# Editing a nanobody against the cysteine protease Prp

The starting design is a 125-residue nanobody that sits across a helix and a neighbouring strand of its target, the ribosomal processing cysteine protease Prp from Eubacteriales. All structures and binding effects here are computed, and none has been measured.

Target: MITIDIVRNKNNEIIGFTTSGHAYADEPGRDIVCAAVSMLTQTIVLGLYEVLEVKAAYSIKHGYLTCSIPEDISREKRQQVNILFETMVVGLKNIQENYCQYIDLHDKEV

Starting design: QVQLQESGGGLVQPGGSLRLSCAASGFTFDDYSMSWVRQAPGEGREWVSYISLDGILRYYADSVKGRFTIARDNVKNTLYLLMDSLKSDDTAVYYCARIDPDREYYPGEVVPDVWGQGTQVTVSS

Computed backbone of the complex, before any changes:
Amino acid sequence: MITIDIVRNKNNEIIGFTTSGHAYADEPGRDIVCAAVSMLTQTIVLGLYEVLEVKAAYSIKHGYLTCSIPEDISREKRQQVNILFETMVVGLKNIQENYCQYIDLHDKEV
Amino acid sequence: QVQLQESGGGLVQPGGSLRLSCAASGFTFDDYSMSWVRQAPGEGREWVSYISLDGILRYYADSVKGRFTIARDNVKNTLYLLMDSLKSDDTAVYYCARIDPDREYYPGEVVPDVWGQGTQVTVSS
Repeated sequence: MITIDIVRNKNNEIIGFTTSGHAYADEPGRDIVCAAVSMLTQTIVLGLYEVLEVKAAYSIKHGYLTCSIPEDISREKRQQVNILFETMVVGLKNIQENYCQYIDLHDKEV
Repeated sequence: QVQLQESGGGLVQPGGSLRLSCAASGFTFDDYSMSWVRQAPGEGREWVSYISLDGILRYYADSVKGRFTIARDNVKNTLYLLMDSLKSDDTAVYYCARIDPDREYYPGEVVPDVWGQGTQVTVSS
């Protein structure tokens, strides 16, 4: 099971996320789930640094990725980051629709 | 015994190229993000580049962006730094560094837990 926690501020803007766990690639279908989640989430981290020039704090190890956004970004950067993070969530929900037994997406309502 | 051993340094003219290698042993190499860090004479350590454990995330200091390429071979347990368009300001001892996976950080503010002994790169006309 891959668990994904989305963290939002009081304005409902995504300020960070954490992925943890493994899909356990004992079966052919599980390999593609881990790869899809890994590429999607790491592409977002790359986009923060390379496209938006936002210096996100992060940590990565086997079965774990966390990323958080500094509080002092401009309103314009915040809007660009919102597009990037909401795109990530759209992609994660799409993967979940086909692989719900391997992905647990926690998108906080608060 | 955890070891990092750099090689491939040397004397090169401005505009030249070098390929640095770092052989890793005594640990599971593909469990760790890695970095290159350099130290010019009389100066502090300067972060150069970072690569994640799976090679997907790659970051560079502004001073080397577009000229240096970090790569890793998880089969051979080797980290690389491909250095092109070398300038005199690139003269330094270059260290291979293993990144502590239990700490959150920014790419340019990595926290190494193991260092190599370094390889000298000298760029002079």

Numbering runs sequentially along each chain, with no antibody scheme. The binder's CDR2 covers the helical face carrying target M39, Q42, V45, L46 and Y49, and reaches target Y58 and I60 on the strand. CDR3 follows that strand, pairing backbones with target Y58 and forming salt bridges to target K55 and K61. CDR1 meets target H62 in the loop beyond.

## Round 1: Y50→F, L53→Y, Y59→W

Binder Y50 hydrogen-bonds to target Y58, L53 rests on target I60, K61 and H62, and Y59 lies against target L46, Y49 and Y58. The three edits leave the nanobody a stronger predicted binder, and this becomes the working design.

F50 gives up the hydrogen bond but contacts target Y58 and I60. Y53 keeps the leucine's neighbours and bonds to target S38, while W59 extends to target V45. Binder D31 and S33 also gain bonds to the target backbone. Fuller packing and added polar anchors probably share the credit.

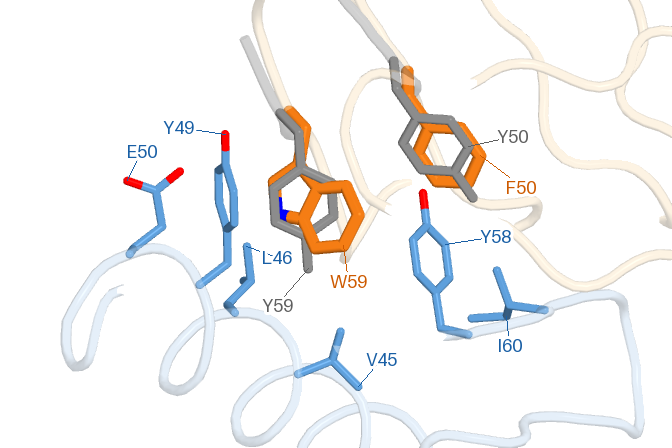
Y59→W and Y50→F near target V45, Y49, Y58 and I60, with old side chains gray, new ones orange and target residues blue. The close-ups each come from a single predicted structure, whose polar contacts are dashed; the text follows the consensus of the predictions, so the two can differ.

## Round 2: D54→L, Y105→W

Binder D54 hydrogen-bonds to target Q42, and Y105 leans on target Y58, pairing with its backbone. Carrying both edits, the binder is predicted to be severely impaired relative to the working design, which stands.

No reliable complex emerges. Leucine cannot bond to the glutamine's amide, and tryptophan may crowd the paired backbones.

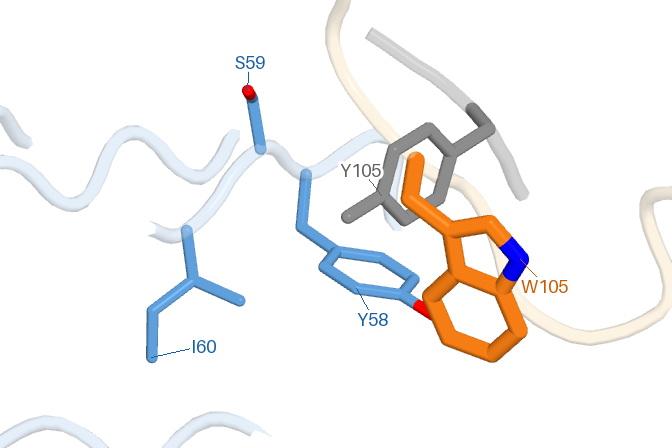
Y105→W laid onto the earlier pose, beside target Y58, S59 and I60.

## Round 3: S52→Y, W59→N

Binder S52 bonds to target Q42 and touches target I60, while W59 covers target V45, L46, Y49 and Y58. This variant is expected to bind more strongly than the working design, and both edits carry forward.

Y52 lies against target Q42, I60 and K61 and bonds to the lysine's backbone, whereas N59 only grazes the surface. Binder D31 loses target H62, whose backbone now pairs with P101, and binder D62 gains a salt bridge to target K55. The new contacts apparently outweigh those lost.

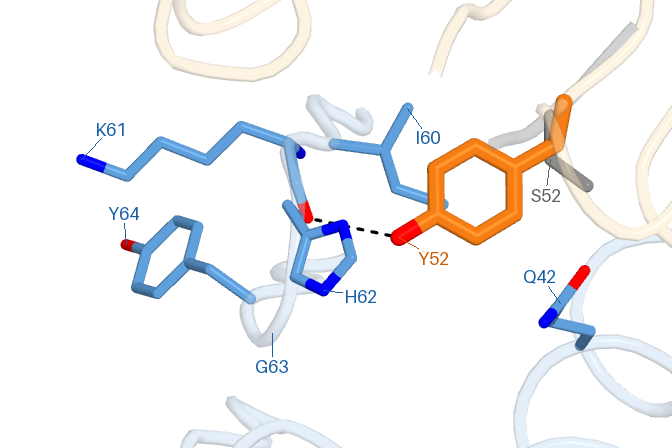
S52→Y among target Q42, I60, K61 and H62.

## Round 4: N59→Y, E104→I, Y105→Q

Binder N59 skims target Y49 and Y58, E104 bonds to target S59, and Y105 now pairs with the backbone of target I60. With these edits applied, predicted binding is sharply reduced, and they are dropped.

The variant cannot be placed with confidence. Losing the glutamate's hydrogen bond and the adjacent ring may loosen CDR3 from the strand.

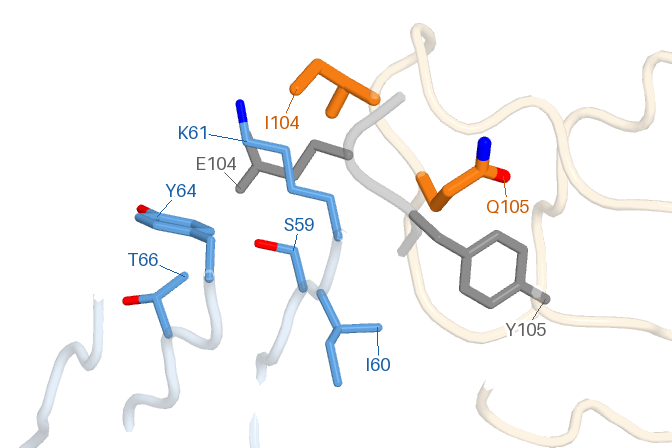
E104→I and Y105→Q laid onto the earlier pose, near target S59, I60 and Y64.

## Round 5: D54→S, Y106→F

Binder D54 bonds to target Q42, and Y106 rests on target S59. The pair leaves a much weaker predicted binder, so the working design is unchanged.

The binding geometry is uncertain. Both edits trim polar groups, and since round 2 also replaced D54, the missing carboxylate is a reasonable suspect.

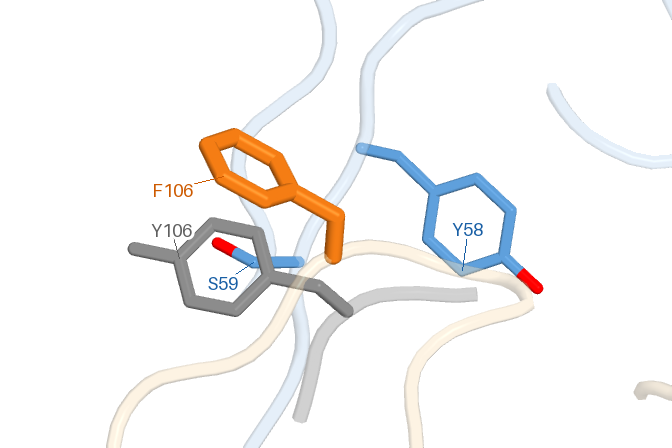
Y106→F laid onto the earlier pose, beside target Y58 and S59.

## Round 6: N59→R, D102→Y, Y105→W

Binder N59 brushes target Y49 and Y58, D102 just reaches target K61, and Y105 pairs with target I60. With all three replaced, modelled binding is badly impaired against the working design, and none is kept.

No convincing pose results. Each new side chain is larger, and the net charge becomes more positive near a site bearing lysines, so crowding or repulsion could contribute.

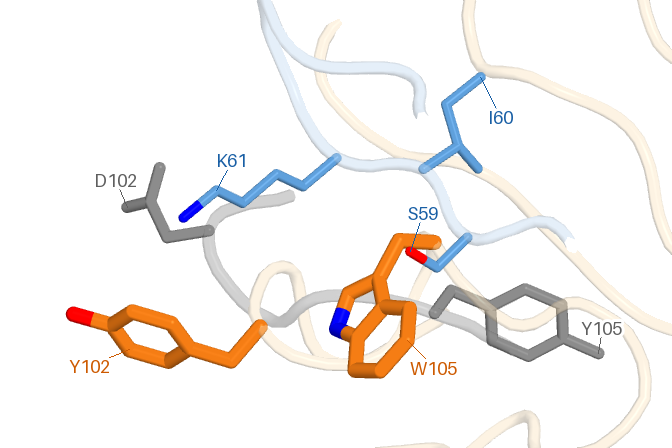
Y105→W and D102→Y laid onto the earlier pose, near target S59, I60 and K61.

## Round 7: N59→Y, D102→S, Y105→V

The same binder positions change: N59 near target Y49 and Y58, D102 near target K61, and Y105 on target I60. The variant is expected to bind far more weakly than the working design and is set aside.

Its placement is unresolved. The CDR3 replacements are smaller this time, suggesting that the acid or the tyrosine ring matters in its own right.

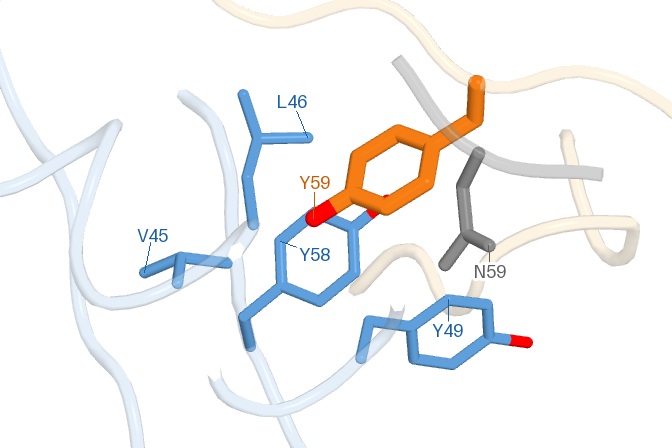
N59→Y beside target V45, L46, Y49 and Y58.

## Round 8: Y52→S, D54→S

Binder Y52 contacts target Q42, I60 and K61, and D54 bonds to that same glutamine. With two serines there, computed binding is greatly reduced, and the working design stays.

Both serines bond to target Q42, but the pose shifts. Binder D31 regains target H62, while L57 leaves target Q42 and binder D62 loses its salt bridge. Serine can evidently supply a hydrogen bond at 54, though perhaps without seating CDR2 as aspartate does.

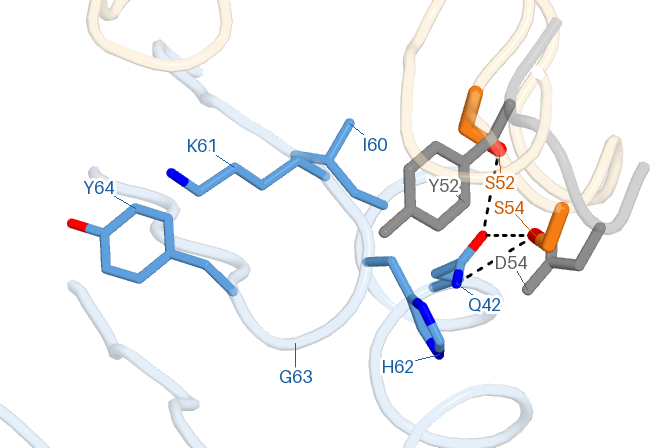
Y52→S and D54→S near target Q42, I60 and K61.

## Round 9: Y52→S, P101→E, Y106→F

Binder Y52 sits against target Q42, I60 and K61, P101 pairs with the backbone of target H62, and Y106 touches target S59. These edits yield a stronger predicted binder, which becomes the working design.

The pose shifts, with S52 bonding to target Q42, E101 making a backbone hydrogen bond with target S59, and F106 lying on target K55, A56 and A57. Binder D31 recovers target H62 and Y105 again pairs with target Y58, although the salt bridge to target K55 goes. A better fit of CDR3 along the strand may explain the gain. Serine is clearly acceptable at 52 in this setting, which casts further suspicion on D54→S in round 8.

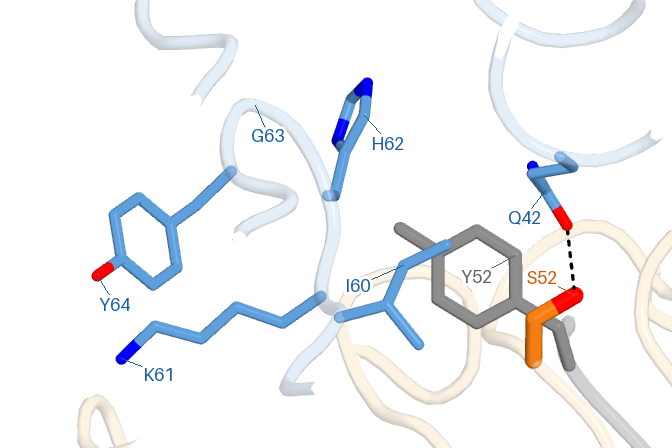
Y52→S beside target Q42, I60, K61 and H62.

## Round 10: D30→Q, Y53→F, P107→D

Binder D30 grazes target H62, Y53 bonds to target S38, and P107 rests on target Y58. Carrying these edits, the binder is predicted to fall far below the working design, and they are discarded.

There is no dependable pose to inspect. Phenylalanine lacks the bonding hydroxyl, and aspartate would put charge against an aromatic ring, either of which could be costly.

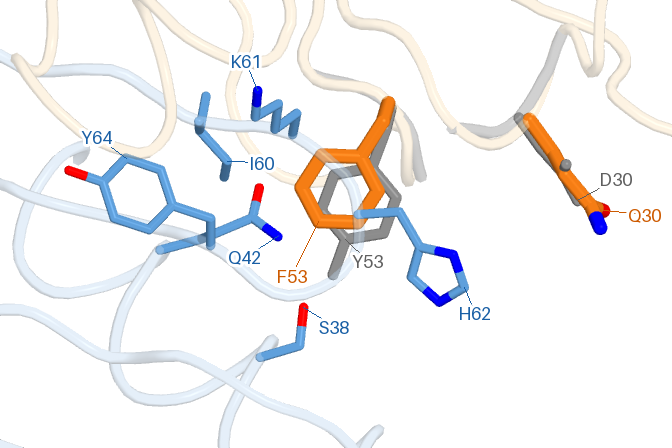
Y53→F and D30→Q laid onto the earlier pose, near target S38, I60 and H62.

## Round 11: Y53→G, Y105→M, P107→L

Binder Y53 spans target S38 and I60 through H62, while Y105 and P107 both engage target Y58. This variant is expected to show much weaker binding than the working design and goes no further.

It finds no clear position. Glycine removes the entire side chain linking helix to strand, and losing proline may make CDR3 more flexible.

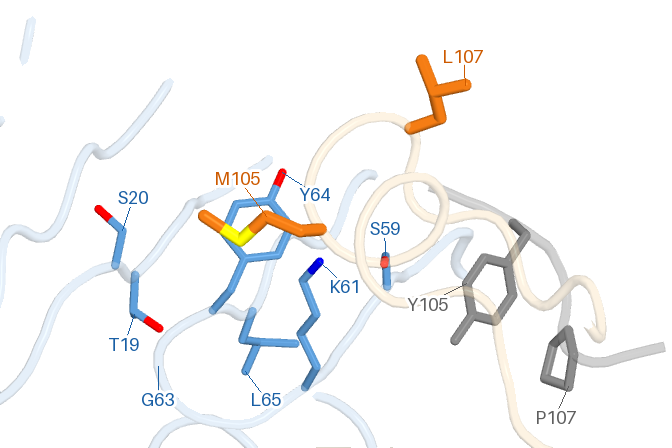
Y105→M and P107→L laid onto the earlier pose, with target S59, K61 and Y64.

## Round 12: D100→Y, D102→F

Both binder aspartates form salt bridges with target K61, and D102 also makes a backbone hydrogen bond with target Y64. With aromatics in their place, predicted binding drops steeply, so the acids stay.

The complex is poorly defined, but the likely cost is charge pairing, since neither ring can neutralize the lysine.

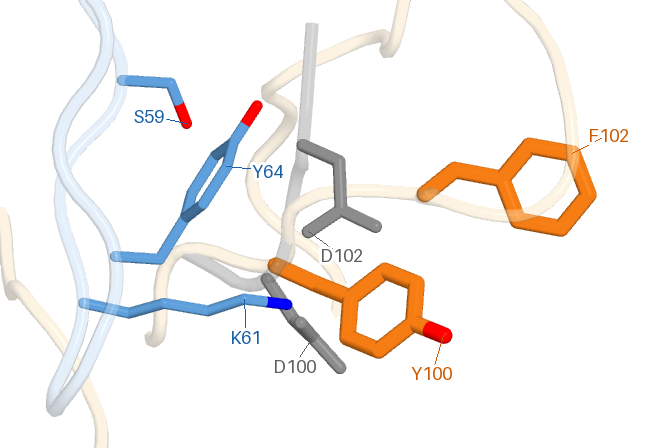
D102→F and D100→Y laid onto the earlier pose, near target S59, K61 and Y64.

## Round 13: F50→Y, Y53→L

Binder F50 contacts target Y58 and I60, and Y53 bonds to target S38 while covering target I60 through H62. Restoring the starting residues leaves a far weaker predicted binder, and the reversal is not kept.

No trustworthy pose remains. Leucine cannot bond to the serine, and a hydroxyl at 50 may now fit poorly. At least one of these round 1 changes therefore seems important to the working design.

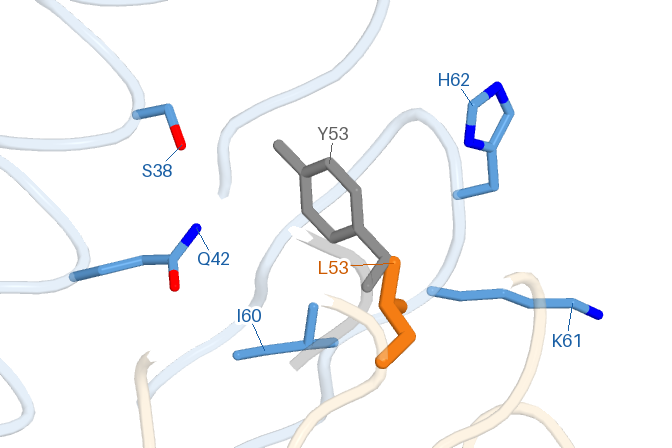
Y53→L among target S38, I60, K61 and H62.

## Round 14: D31→E, S33→D, Y53→L

Binder D31 holds target H62 through backbone and side chain, S33 bonds to the backbone of target I60, and Y53 bonds to target S38. With this trio, modelled binding is heavily impaired, and the working design remains.

The pose is uncertain. Y53→L recurs from round 13, but a longer acid at 31 or a charge beside the strand's backbone could also disturb the fit.

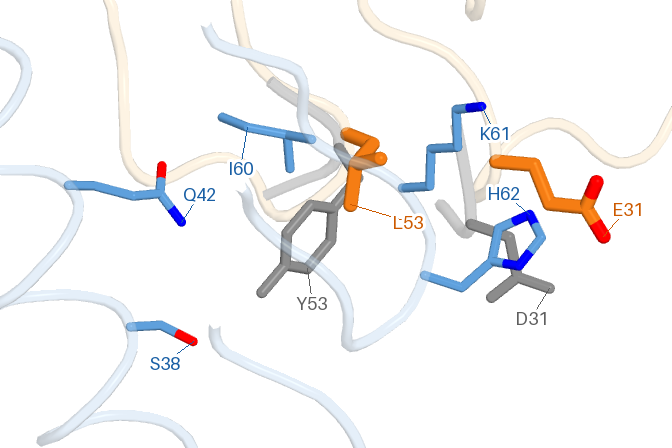
Y53→L and D31→E near target S38, K61 and H62.

## Round 15: S52→R, I56→S, N59→L

Binder S52 bonds to target Q42, I56 lies on target M39 and Q42, and N59 now touches target Y49 and bonds to target Y58. The variant is predicted to bind much less well than the working design and is rejected.

Its contacts cannot be assigned reliably. Position 52 has accepted tyrosine, so arginine's charge is a likelier problem than its bulk. Lost packing at 56 or the lost bond at 59 may also count.

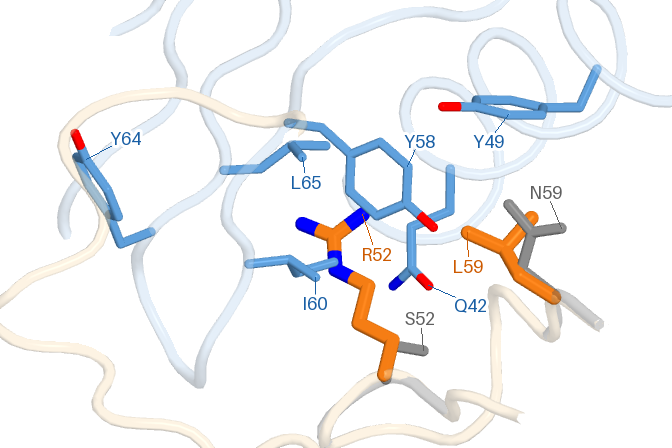
N59→L and S52→R laid onto the earlier pose, near target Q42, Y49, Y58 and I60.

## Round 16: D31→Y, L57→Q, E104→H

Binder D31 grips target H62, L57 nestles among target Q42, V45, L46 and Y58, and E104 bonds to target T66 and S68. With the edits applied, computed binding is much reduced, and none carries forward.

No pose is well supported. Glutamine would bring an amide into a largely hydrophobic patch, while the other edits probably disrupt hydrogen bonds.

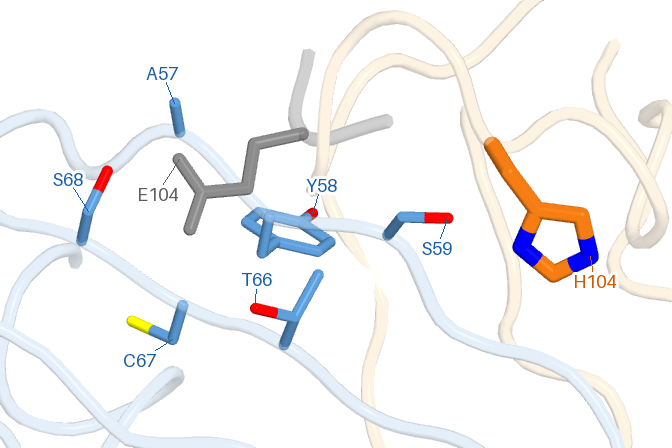
E104→H beside target A57, Y58, T66 and S68.

## Round 17: D30→Q, S33→F

Binder D30 makes only glancing contact with target H62, and S33 bonds to the backbone of target I60. These edits leave a far weaker predicted binder, so the working design holds.

The variant has no settled placement. S33→F is the likelier cause, because it puts a large ring where a small polar residue approaches the target backbone.

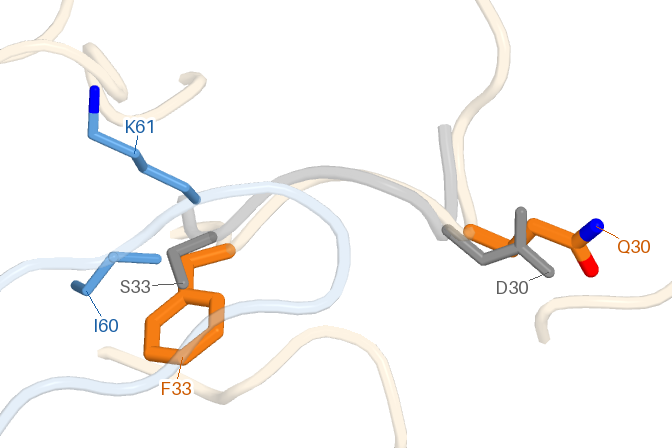
S33→F and D30→Q near target I60 and K61.

## Round 18: Y53→L, E104→I, Y105→Q

Binder Y53 bonds to target S38, E104 to target T66 and S68, and Y105 to the backbone of target Y58. Carrying these changes, the binder is predicted to be greatly impaired, and the working design is retained.

The arrangement is unclear. Aliphatic residues at 53 and 104 cannot make side-chain hydrogen bonds, so two loops may loosen at once.

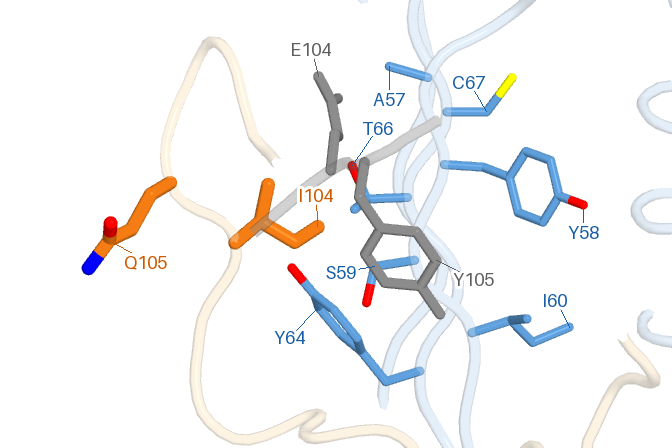
E104→I and Y105→Q laid onto the earlier pose, near target Y58, S59 and T66.

## Round 19: D31→E, I56→N, R58→L

Binder D31 holds target H62, I56 covers target M39 and Q42, and R58 scarcely reaches target L46. This variant is expected to bind far more weakly than the working design and is not adopted.

Without a reliable pose, the contacts cannot identify the cause. Asparagine may suit the methionine poorly, and glutamate may overshoot the histidine.

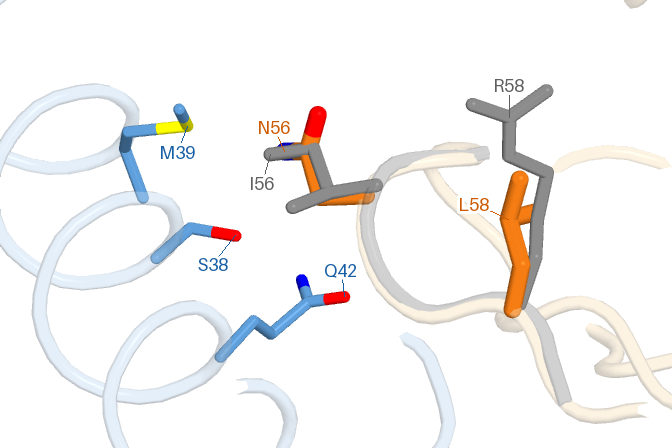
I56→N and R58→L laid onto the earlier pose, near target S38, M39 and Q42.

## The final design and what the target wants

The best design comes from round 9 and is predicted to bind far better than the start, with a confidently modelled interface. It carries Y50→F, L53→Y, Y59→N, P101→E and Y106→F, with position 52 back at serine.

Final design: QVQLQESGGGLVQPGGSLRLSCAASGFTFDDYSMSWVRQAPGEGREWVSFISYDGILRNYADSVKGRFTIARDNVKNTLYLLMDSLKSDDTAVYYCARIDEDREYFPGEVVPDVWGQGTQVTVSS

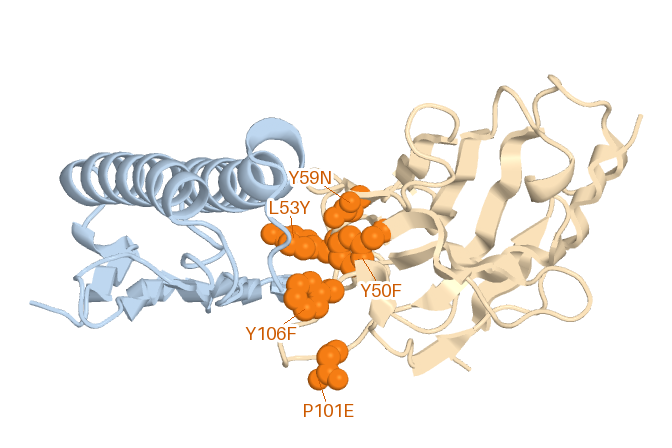
The final complex, with the target pale blue, the binder pale orange and side chains that differ from the start as orange spheres.

Because the edits always came in groups, single-residue preferences are inferences. In CDR2, the predictions favor hydrophobic packing with polar anchors alongside. Binder F50, I56 and L57 cover target M39, V45, L46, Y58 and I60, while S52, Y53 and D54 supply hydrogen bonds to target S38 and Q42. Tyrosine at 53 and aspartate at 54 look especially worth keeping, whereas 52 and 59 can be large or small depending on the accompanying edits.

Along the strand, they favor a small polar binder residue at 33 for the backbone of target I60, aspartate at 31 for target H62, and acids at 100 and 102 for target K61. Binder E104 reaches the hydroxyls of target T66 and S68, and the rings of Y105, F106 and P107 line target K55 through S59, with Y105 pairing backbones.

The predictions disfavor combinations that strip those acids, replace binder Y53 or Y105, make binder 56 or 57 polar, or put bulk or charge at 33.